Antibody variants against phosphoglycerate mutase

A tryptophan, with a second tryptophan next to it in sequence, lies in a helix of phosphoglycerate mutase, the target considered here. Its indole ring offers both a broad face for packing and an NH group for hydrogen bonding. All structures and outcomes below are model predictions, not experimental results.

The target sequence is: MIILRHCESEFNRLYTLTGRDPGVADPCLSAQGREHARRLVHELAGEHITRILVSPFTRALETAAPIAKALGITPEITPLVRERGMYSCDEGSPASALCSAWPRLDFAGLDEIWWSDLPESDRHLQSRVQRFRSFMAAQPASGETLVVSHWWFLLGLCGDSLENGDWRHEHL

The starting binder is an antibody Fv: VH: QVQLVQSGAEVKKPGASVKVSCKAFGYTFTDSHIHWVRQAPGQGLEWVGWILISEAVTNYAQKFQGRVTMTRDTSISTAYMELSRLRSDDTAVYYCARTSSSSPHKFIWGQGTMVTVSS VL: DIQMTQSPSSVSASVGDRVTIACRASESVGLNLNWYQQRPGKAPQLLIYATRYLQSGVPSRFSGSGSGTDFTLTINSLQPEDFATYYCQQVLVLPLTFGGGTKLEIK

In silico complex, binder last:
Amino acid sequence: MIILRHCESEFNRLYTLTGRDPGVADPCLSAQGREHARRLVHELAGEHITRILVSPFTRALETAAPIAKALGITPEITPLVRERGMYSCDEGSPASALCSAWPRLDFAGLDEIWWSDLPESDRHLQSRVQRFRSFMAAQPASGETLVVSHWWFLLGLCGDSLENGDWRHEHL
Amino acid sequence: QVQLVQSGAEVKKPGASVKVSCKAFGYTFTDSHIHWVRQAPGQGLEWVGWILISEAVTNYAQKFQGRVTMTRDTSISTAYMELSRLRSDDTAVYYCARTSSSSPHKFIWGQGTMVTVSS
Amino acid sequence: DIQMTQSPSSVSASVGDRVTIACRASESVGLNLNWYQQRPGKAPQLLIYATRYLQSGVPSRFSGSGSGTDFTLTINSLQPEDFATYYCQQVLVLPLTFGGGTKLEIK
């Protein structure tokens, strides 16, 4: 599979400037993050991608959107790859609000309140990572799947940190 | 590979100023914070402050507020720390360290600059 | 400011020993804790970030654990190159703060 950490969000931008949690729930991408997401279309053009799994956080959906459009693939929503609940940004938008904002995406399997309690324990995160590994192991052609996720989740999955907008091949 | 190369050792008298440089290699200089950390002989590590390279935004530890100035020159990928009104307890090795805006946990350190303040 | 307290301040141990080093924060830092190794006359080197993740090139005999206010660095089967000073650091809030250090010496 290919793992991708969402591009710079407005939370990331403000945190970078101040060193403090700005108190912004479910932030969108920053202007620089949106530009980076558009560049990812070209970076991934040589890769064989037939499926996109994406976190329900707005920053992940917005990162996936230009890639999904270019590939002609409808992203599939999974809360398994959501960020660890740590900061204000890890409070999500309710599923009903996401349905309104993203009418072409299917949120039917998502609970109205789907994000983790703040703070999410390390044990909870590790359990989610293992559930995702088991899910992917059962999937045909998992090597053709793009997974759009977050820093703590991907760190738990692959054992290495990714920068905003970084991607790599990962074998389960 | 990411590398930080600092200026050479300095010997100063009390009341003087010192300016230490930190030149960056192997990454996009503007995508980072440069932190400054000092270590007095036989002592632990003390965070002095940081500069966000892209915006020149700084944050200084309260102890150094009013005596430290952190700057950068993006044309030569170099950060600077200037400490004024030096006193003998400012004698330390001064390190620069880089973190990326995307990965604030991963510090990459320069080799250090010894600053000796002798009366 | 968040105060970081390390214990012990020094440890004497032999090659092949298991050593644990404790770090306590005055307030919760979640998992935002780094460990550094510093050899005499050298810059600190990142050993562990985010409480338990090894920096690239760090041997698997090093491990970190904990959360919130209480953290532990463990070194299994000490090697000659492991005799150094170890620091914890919180990276949640400014000013960033370090523990006082733990010197690991040859017994």
């Amino acid at each position: 599979m290919i793992i991708l950490r969402h591009c710079e969000s407005e939370f990331n931008r403000l945190y970078t400037l101040t060193g403090r949690d700005p108190g912004v729930a479910d932030p969108c991408l920053s202007a620089q993050g949106r530009e980076h997401a558009r560049r990812l279309v070209h970076e991934l053009a040589g890769e064989h991608i037939t499926r996109i799994l994406v976190s329900p956080f707005t920053r992940a959906l917005e990162t996936a959107a230009p890639i999904a459009k270019a590939l002609g693939i409808t992203p599939e929503i999974t809360p398994l790859v959501r960020e660890r609940g740590m900061y204000s940004c890890d409070e999500g938008s309710p599923a009903s609000a996401l349905c309104s904002a993203w009418p072409r995406l299917d949120f039917a399997g998502l609970d109205e309140i789907w994000w983790s309690d703040l703070p999410e324990s390390d044990r909870h995160l590790q359990s989610r990572v293992q559930r995702f590994r088991s899910f992917m192991a059962a999937q045909p052609a998992s090597g053709e799947t793009l997974v759009v996720s977050h820093w703590w989740f991907l760190l738990g999955l692959c054992g290495d940190s990714l920068e905003n907008g970084d991607w790599r091949h990962e074998h389960l | 590979q990411v590398q930080l190369v600092q200026s050479g050792a300095e010997v100063k008298k009390p009341g003087a100023s010192v300016k230490v440089s930190c030149k960056a290699f192997g990454y996009t200089f503007t995508d980072s914070h440069i932190h400054w950390v000092r270590q007095a002989p036989g002592q632990g590590l003390e965070w002095v402050g940081w500069i966000l390279i892209s915006e020149a935004v700084t944050n200084y530890a309260q102890k150094f507020q009013g005596r430290v100035t952190m700057t950068r020159d993006t044309s030569i990928s170099t950060a600077y720390m200037e400490l004024s009104r030096l006193r003998s307890d400012d004698t330390a090795v001064y390190y620069c360290a880089r973190t990326s805006s995307s990965s604030p946990h991963k510090f990459i350190w320069g080799q250090g600059t010894m600053v000796t303040v002798s009366s | 400011d968040i105060q970081m307290t390390q214990s012990p301040s020094s440890v004497s141990a032999s090659v092949g020993d298991r050593v644990t080093i404790a770090c306590r924060a005055s307030e919760s830092v979640g998992l935002n804790l780094n460990w550094y190794q510093q050899r005499p006359g050298k810059a600190p080197q990142l050993l562990i970030y985010a409480t338990r993740y090894l920096q690239s090139g760090v041997p698997s005999r090093f491990s970190g654990s904990g959360s919130g206010t209480d953290f532990t660095l463990t070194i299994n089967s000490l090697q000659p190159e492991d005799f150094a000073t170890y620091y914890c650091q919180q990276v949640l809030v400014l000013p960033l703060t370090f523990g006082g250090g733990t010197k690991l010496e040859i017994k």

The prefixes H: and L: mark the binder's heavy and light chains, each numbered sequentially; unprefixed residues belong to the target. Each mutant is made from and compared with the incumbent, the best design so far.

The pair L:A50M + L:L92T is predicted to weaken binding to the target. It lengthens a side chain in CDR-L2 and puts a smaller, polar one in CDR-L3. Neither the starting binder nor the mutant can be placed reliably on the target, so contacts offer no explanation.

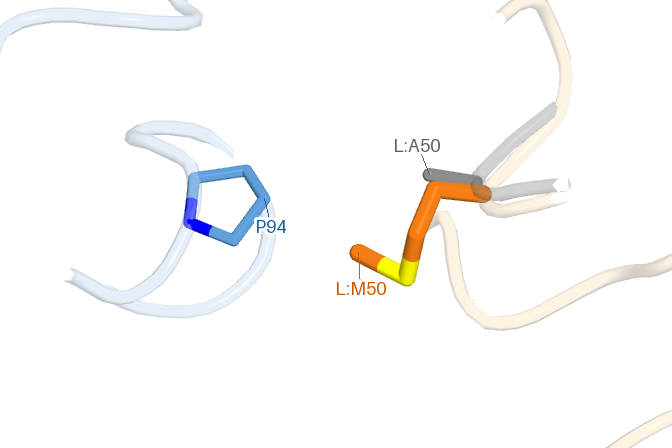
L:A50M near Pro94, with the old binder laid onto the new pose; the old side chain is gray, the new one orange and the target blue. Throughout, dashed lines are the polar contacts of just the one model drawn; the discussion ignores those that don't recur across predictions.

Following L:G30W + L:V91L, the binder is expected to bind more weakly. Both replacements add hydrophobic bulk, in CDR-L1 and CDR-L3 respectively, but the binding geometry stays uncertain and the cause is unknown.

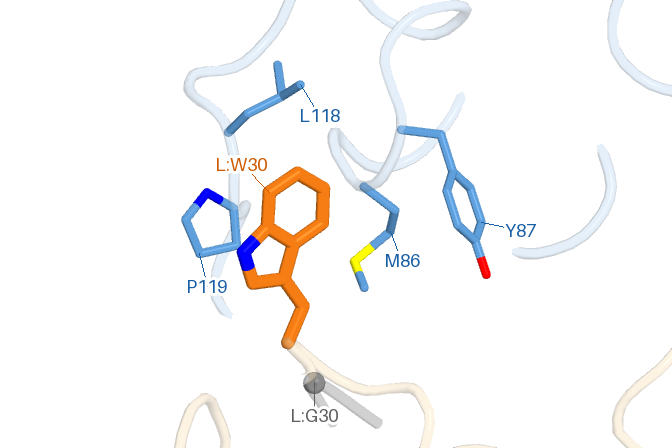
L:G30W with Met86, Tyr87, Leu118 and Pro119.

The modelled interaction of the L:Y53V mutant loses strength against the incumbent. CDR-L2 exchanges an aromatic ring for a small branched group, again without a dependable structure to interpret.

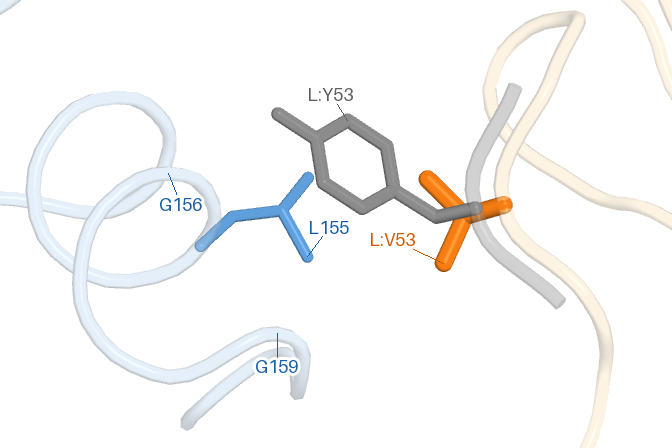
L:Y53V with Leu155, Gly156 and Gly159.

With L:L31Y in place, predicted engagement of the target is far better, and a well-defined complex appears. In CDR-L1, L:Tyr31 lies against Arg84, Met86, Ser121, Asp122 and Trp152, and hydrogen-bonds to the Asp122 backbone. Tyrosine probably anchors the loop by combining a flat ring with a polar tip, neither of which leucine has. This mutant becomes the incumbent.

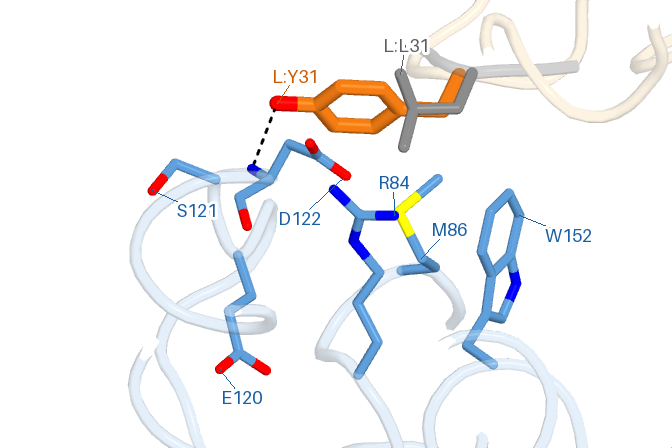
L:L31Y with Arg84, Met86, Ser121, Asp122 and Trp152.

Upon H:S103K, the complex is predicted to form far less readily. H:Ser103 in CDR-H3 hydrogen-bonds to Trp151 and Ser161, whereas the lysine mutant has no reliable placement. A long, positive side chain may not fit where a short, oxygen-bearing one does.

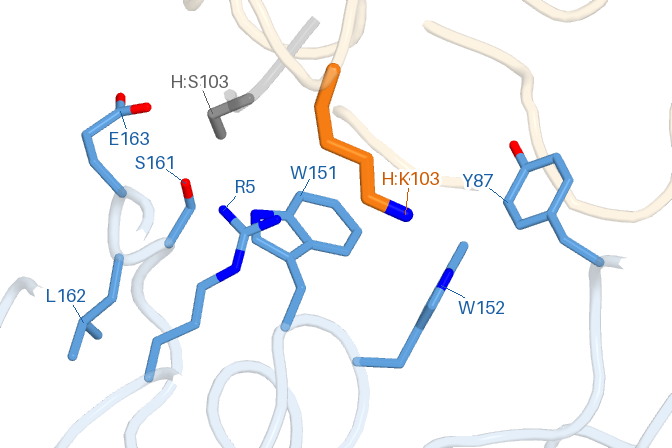
H:S103K with Arg5, Trp151, Ser161 and Glu163.

The pair H:L52K + L:R52H greatly weakens predicted binding. In the incumbent, H:Leu52 of CDR-H2 rests on Thr16 and Leu17, and L:Arg52 of CDR-L2 forms a salt bridge with Asp122. The mutant's orientation is uncertain. Adding charge to a hydrophobic contact, removing it from an ion pair, or both could be responsible.

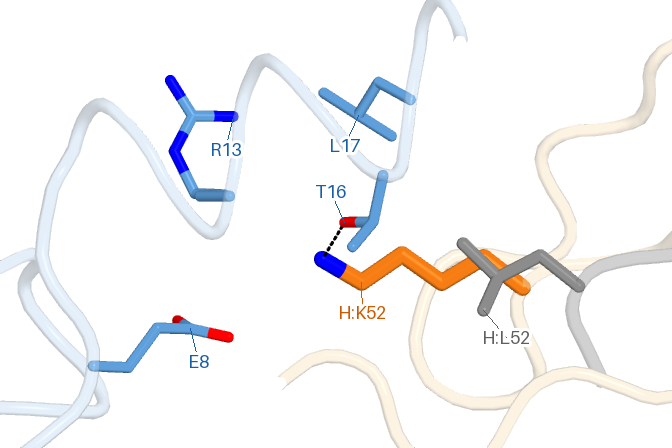
H:L52K with Glu8, Arg13, Thr16 and Leu17.

Following H:L52T + L:R52K, computed binding is far weaker. Lysine preserves the Asp122 salt bridge, but threonine reaches only Thr16, and H:His33 loses its hydrogen bond to the Thr16 backbone. New contacts elsewhere, including H:Val57 against Leu17, do not compensate. Loss of the leucine is the likelier cause, although the replacements are not tested separately.

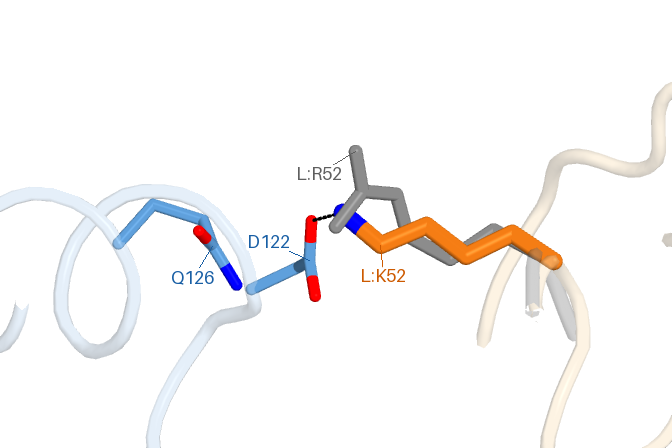
L:R52K with Asp122 and Gln126.

The modelled interaction of H:S103D + L:V93Q gains strength over the incumbent. Aspartate keeps serine's hydrogen bonds to Trp151 and Ser161 and adds packing against Trp151, despite the like charge of nearby Glu163. In CDR-L3, glutamine grazes Tyr15, Gly19 and Arg20, where valine had no lasting contact. Hydrogen bonds also appear from H:Asn59 to the Leu17 backbone and from H:Lys106 to Ser161. The credit cannot be divided, and both replacements are carried forward.

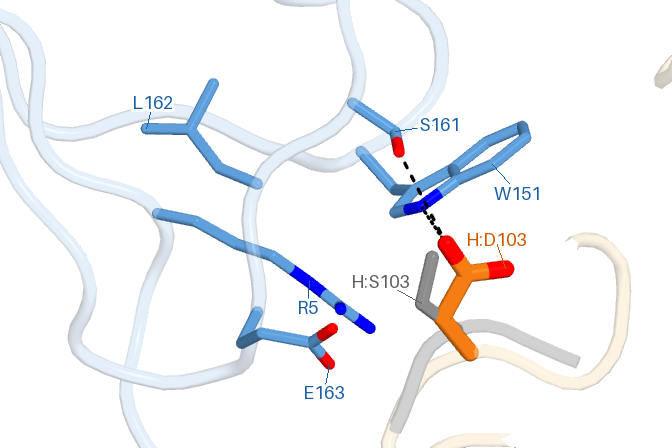
H:S103D with Arg5, Trp151, Ser161 and Glu163.

With L:Y31V + L:R52H in place, predicted engagement is far worse. Valine retains only Arg84 and Trp152 among tyrosine's partners and loses the backbone hydrogen bond. Histidine merely brushes Asp122 and Gln126, without a salt bridge. Both replacements thus loosen the hold on Asp122, which may explain the size of the loss.

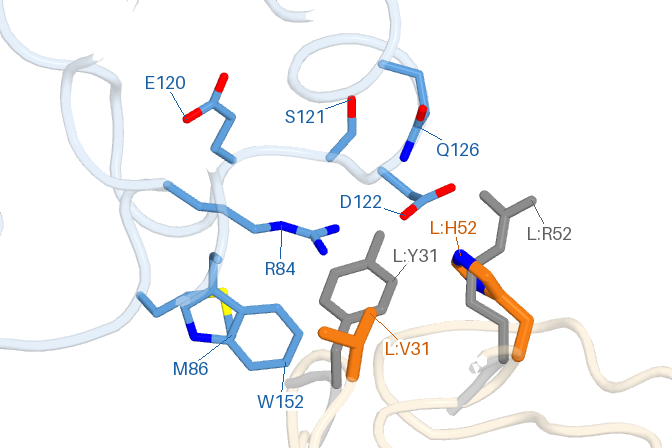
L:Y31V + L:R52H with Arg84, Met86, Asp122, Gln126 and Trp152.

Upon H:N59F + L:Y31R, the complex is expected to form far less readily. Phenylalanine in CDR-H2 gives up the hydrogen bond to the Leu17 backbone and only skims Arg20. L:Arg31 gains a salt bridge with Asp122, but loses Met86, Ser121 and the backbone hydrogen bond while bringing positive charge close to Arg84. An ion pair seems a poor substitute for tyrosine's fit, though either replacement may contribute.

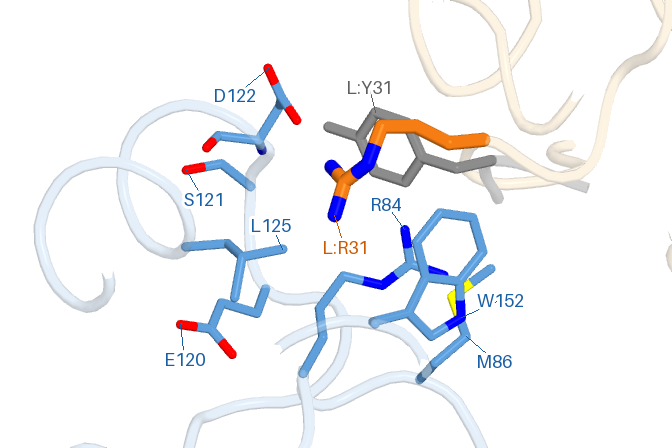
L:Y31R with Arg84, Met86, Asp122 and Trp152.

The pair L:R52S + L:Q93F sharply weakens predicted binding. Serine cannot form the Asp122 salt bridge, and phenylalanine loses glutamine's light contacts. The neighbouring L:Leu94 also loses its main-chain hydrogen bond with Gly19, so the cost may arise in CDR-L3 as well as CDR-L2.

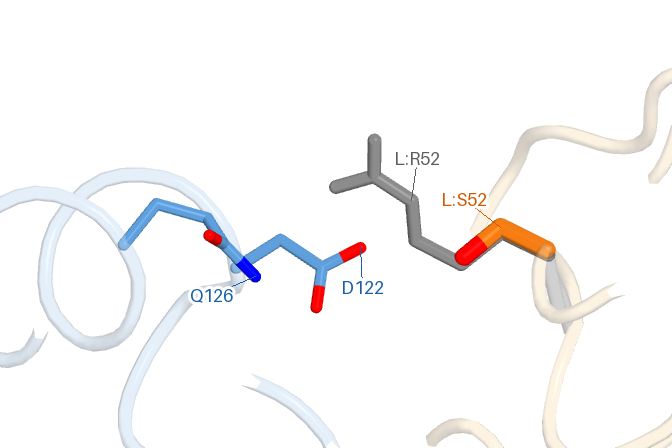
L:R52S with Asp122 and Gln126.

Following L:G30F + L:L94V, the binder is predicted to bind more strongly. Glycine in CDR-L1 scarcely reaches Met86, whereas phenylalanine lies against both Met86 and Pro119. Valine in CDR-L3 preserves leucine's packing on Gly19 and its backbone hydrogen bonds to Gly19 and Arg20. The added nonpolar contact is a plausible cause, but it is not isolated, and contacts around Leu17 also shift. Tryptophan at L:30 appeared earlier with a different partner and without L:Tyr31, so the two rings cannot be compared directly. Both replacements enter the incumbent.

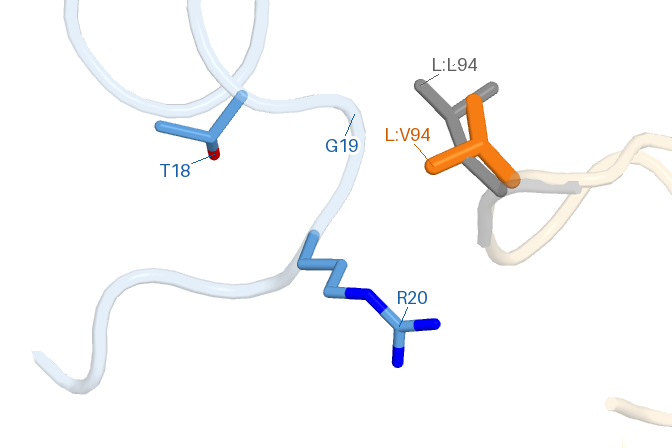
L:L94V with Thr18, Gly19 and Arg20.

The computed interaction of H:W50L + H:S102N loses strength against the incumbent. In CDR-H2, leucine loses tryptophan's glancing contacts with Thr16, Thr18 and Gly19. In CDR-H3, H:Ser102 hydrogen-bonds to Glu163, to the Asn164 backbone and, through its own backbone, to Arg5; asparagine only rests against Asn164. This network probably suits the compact hydroxyl better than a longer amide.

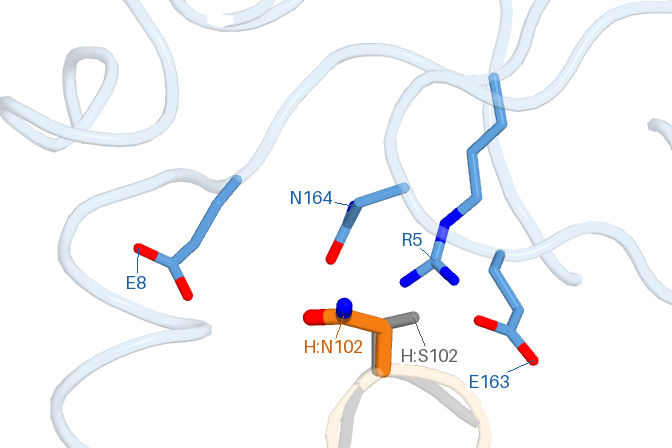
H:S102N with Arg5, Glu8, Glu163 and Asn164.

With L:L92F + L:P95A in place, modelled engagement is far worse. In CDR-L3, phenylalanine keeps leucine's backbone hydrogen bond to Tyr15 and its packing on Tyr87, while alanine loses only a faint contact with Arg20. These local changes explain little. Added bulk or the missing proline may shift the loops, since H:Ser101, H:Lys106 and L:Asn32 lose contacts with Thr16, Ser161 and Tyr87 respectively.

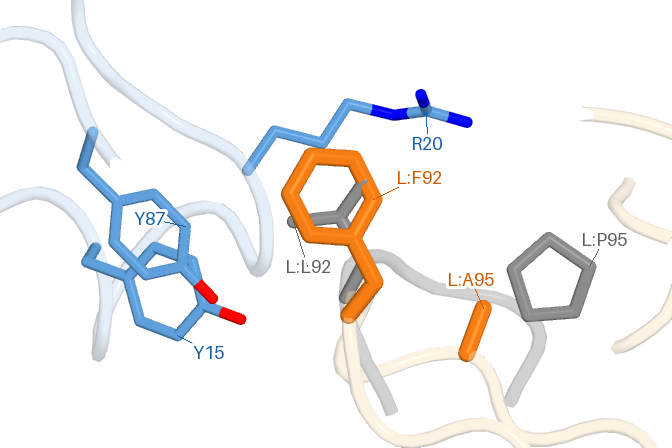
L:L92F + L:P95A with Tyr15, Arg20 and Tyr87.

Upon H:S101V + L:R52S, the complex is predicted to form about as readily as before. Valine in CDR-H3 trades a backbone hydrogen bond to Thr16 for packing against it. In this incumbent, L:Arg52 only grazes Asp122 and Gln126, so serine presumably has little to lose. Neither replacement is kept.

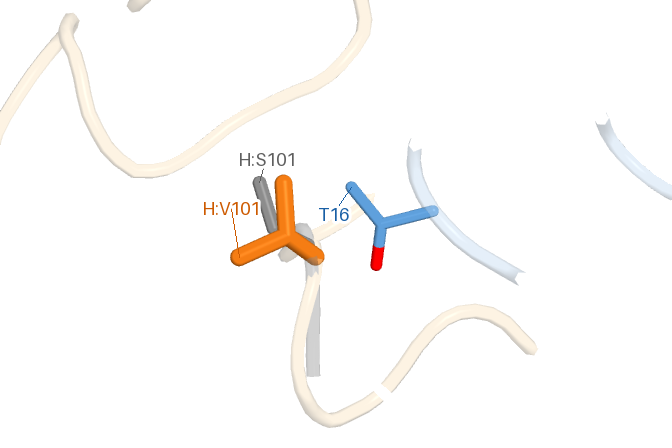
H:S101V with Thr16.

The pair L:N32D + L:L92I leaves predicted binding about as it is. In CDR-L1, the similarly shaped aspartate reproduces asparagine's hydrogen bond and packing with Tyr87. Isoleucine loses contact with Tyr87 but keeps the backbone hydrogen bond to Tyr15. The incumbent stands.

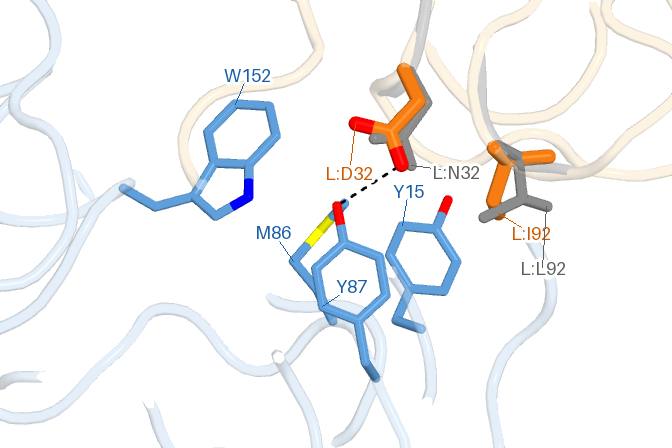
L:N32D + L:L92I with Tyr15, Met86, Tyr87 and Trp152.

The best design of the series carries H:S103D + L:G30F + L:L31Y + L:V93Q + L:L94V and is predicted to bind far better than the start.

Its sequence is: VH: QVQLVQSGAEVKKPGASVKVSCKAFGYTFTDSHIHWVRQAPGQGLEWVGWILISEAVTNYAQKFQGRVTMTRDTSISTAYMELSRLRSDDTAVYYCARTSSSDPHKFIWGQGTMVTVSS VL: DIQMTQSPSSVSASVGDRVTIACRASESVFYNLNWYQQRPGKAPQLLIYATRYLQSGVPSRFSGSGSGTDFTLTINSLQPEDFATYYCQQVLQVPLTFGGGTKLEIK

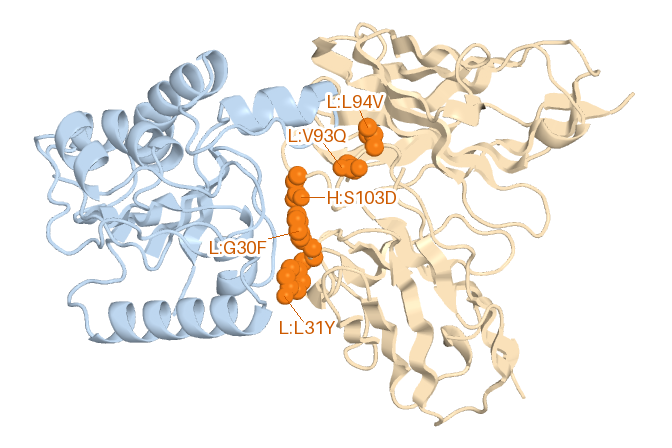
The final complex, with the target pale blue, the binder pale orange and side chains that differ from the start as orange spheres.

Against this target, the predictions favor above all a tyrosine at L:31, set among Arg84, Met86 and Trp152 and bonded to the Asp122 backbone. Beside it, the best design has phenylalanine at L:30 covering Met86 and Pro119, while either asparagine or aspartate at L:32 can meet Tyr87. In CDR-H3, short polar side chains are favored: serine at H:102 for Glu163 and Asn164, and aspartate at H:103 for Trp151 and Ser161. Leucine at H:52 covers Thr16 and Leu17, and CDR-L3 holds Tyr15, Gly19 and Arg20 largely through its backbone.

The predictions argue directly against lysine at H:103 and valine at L:53, where the final design's tyrosine lies on Leu155 and Gly156. Paired replacements give less certain grounds to avoid valine or arginine at L:31, lysine or threonine at H:52, asparagine at H:102, and new aromatic bulk or loss of proline in CDR-L3. Close packing and well-placed hydrogen bonds appear to matter more here than a salt bridge to Asp122.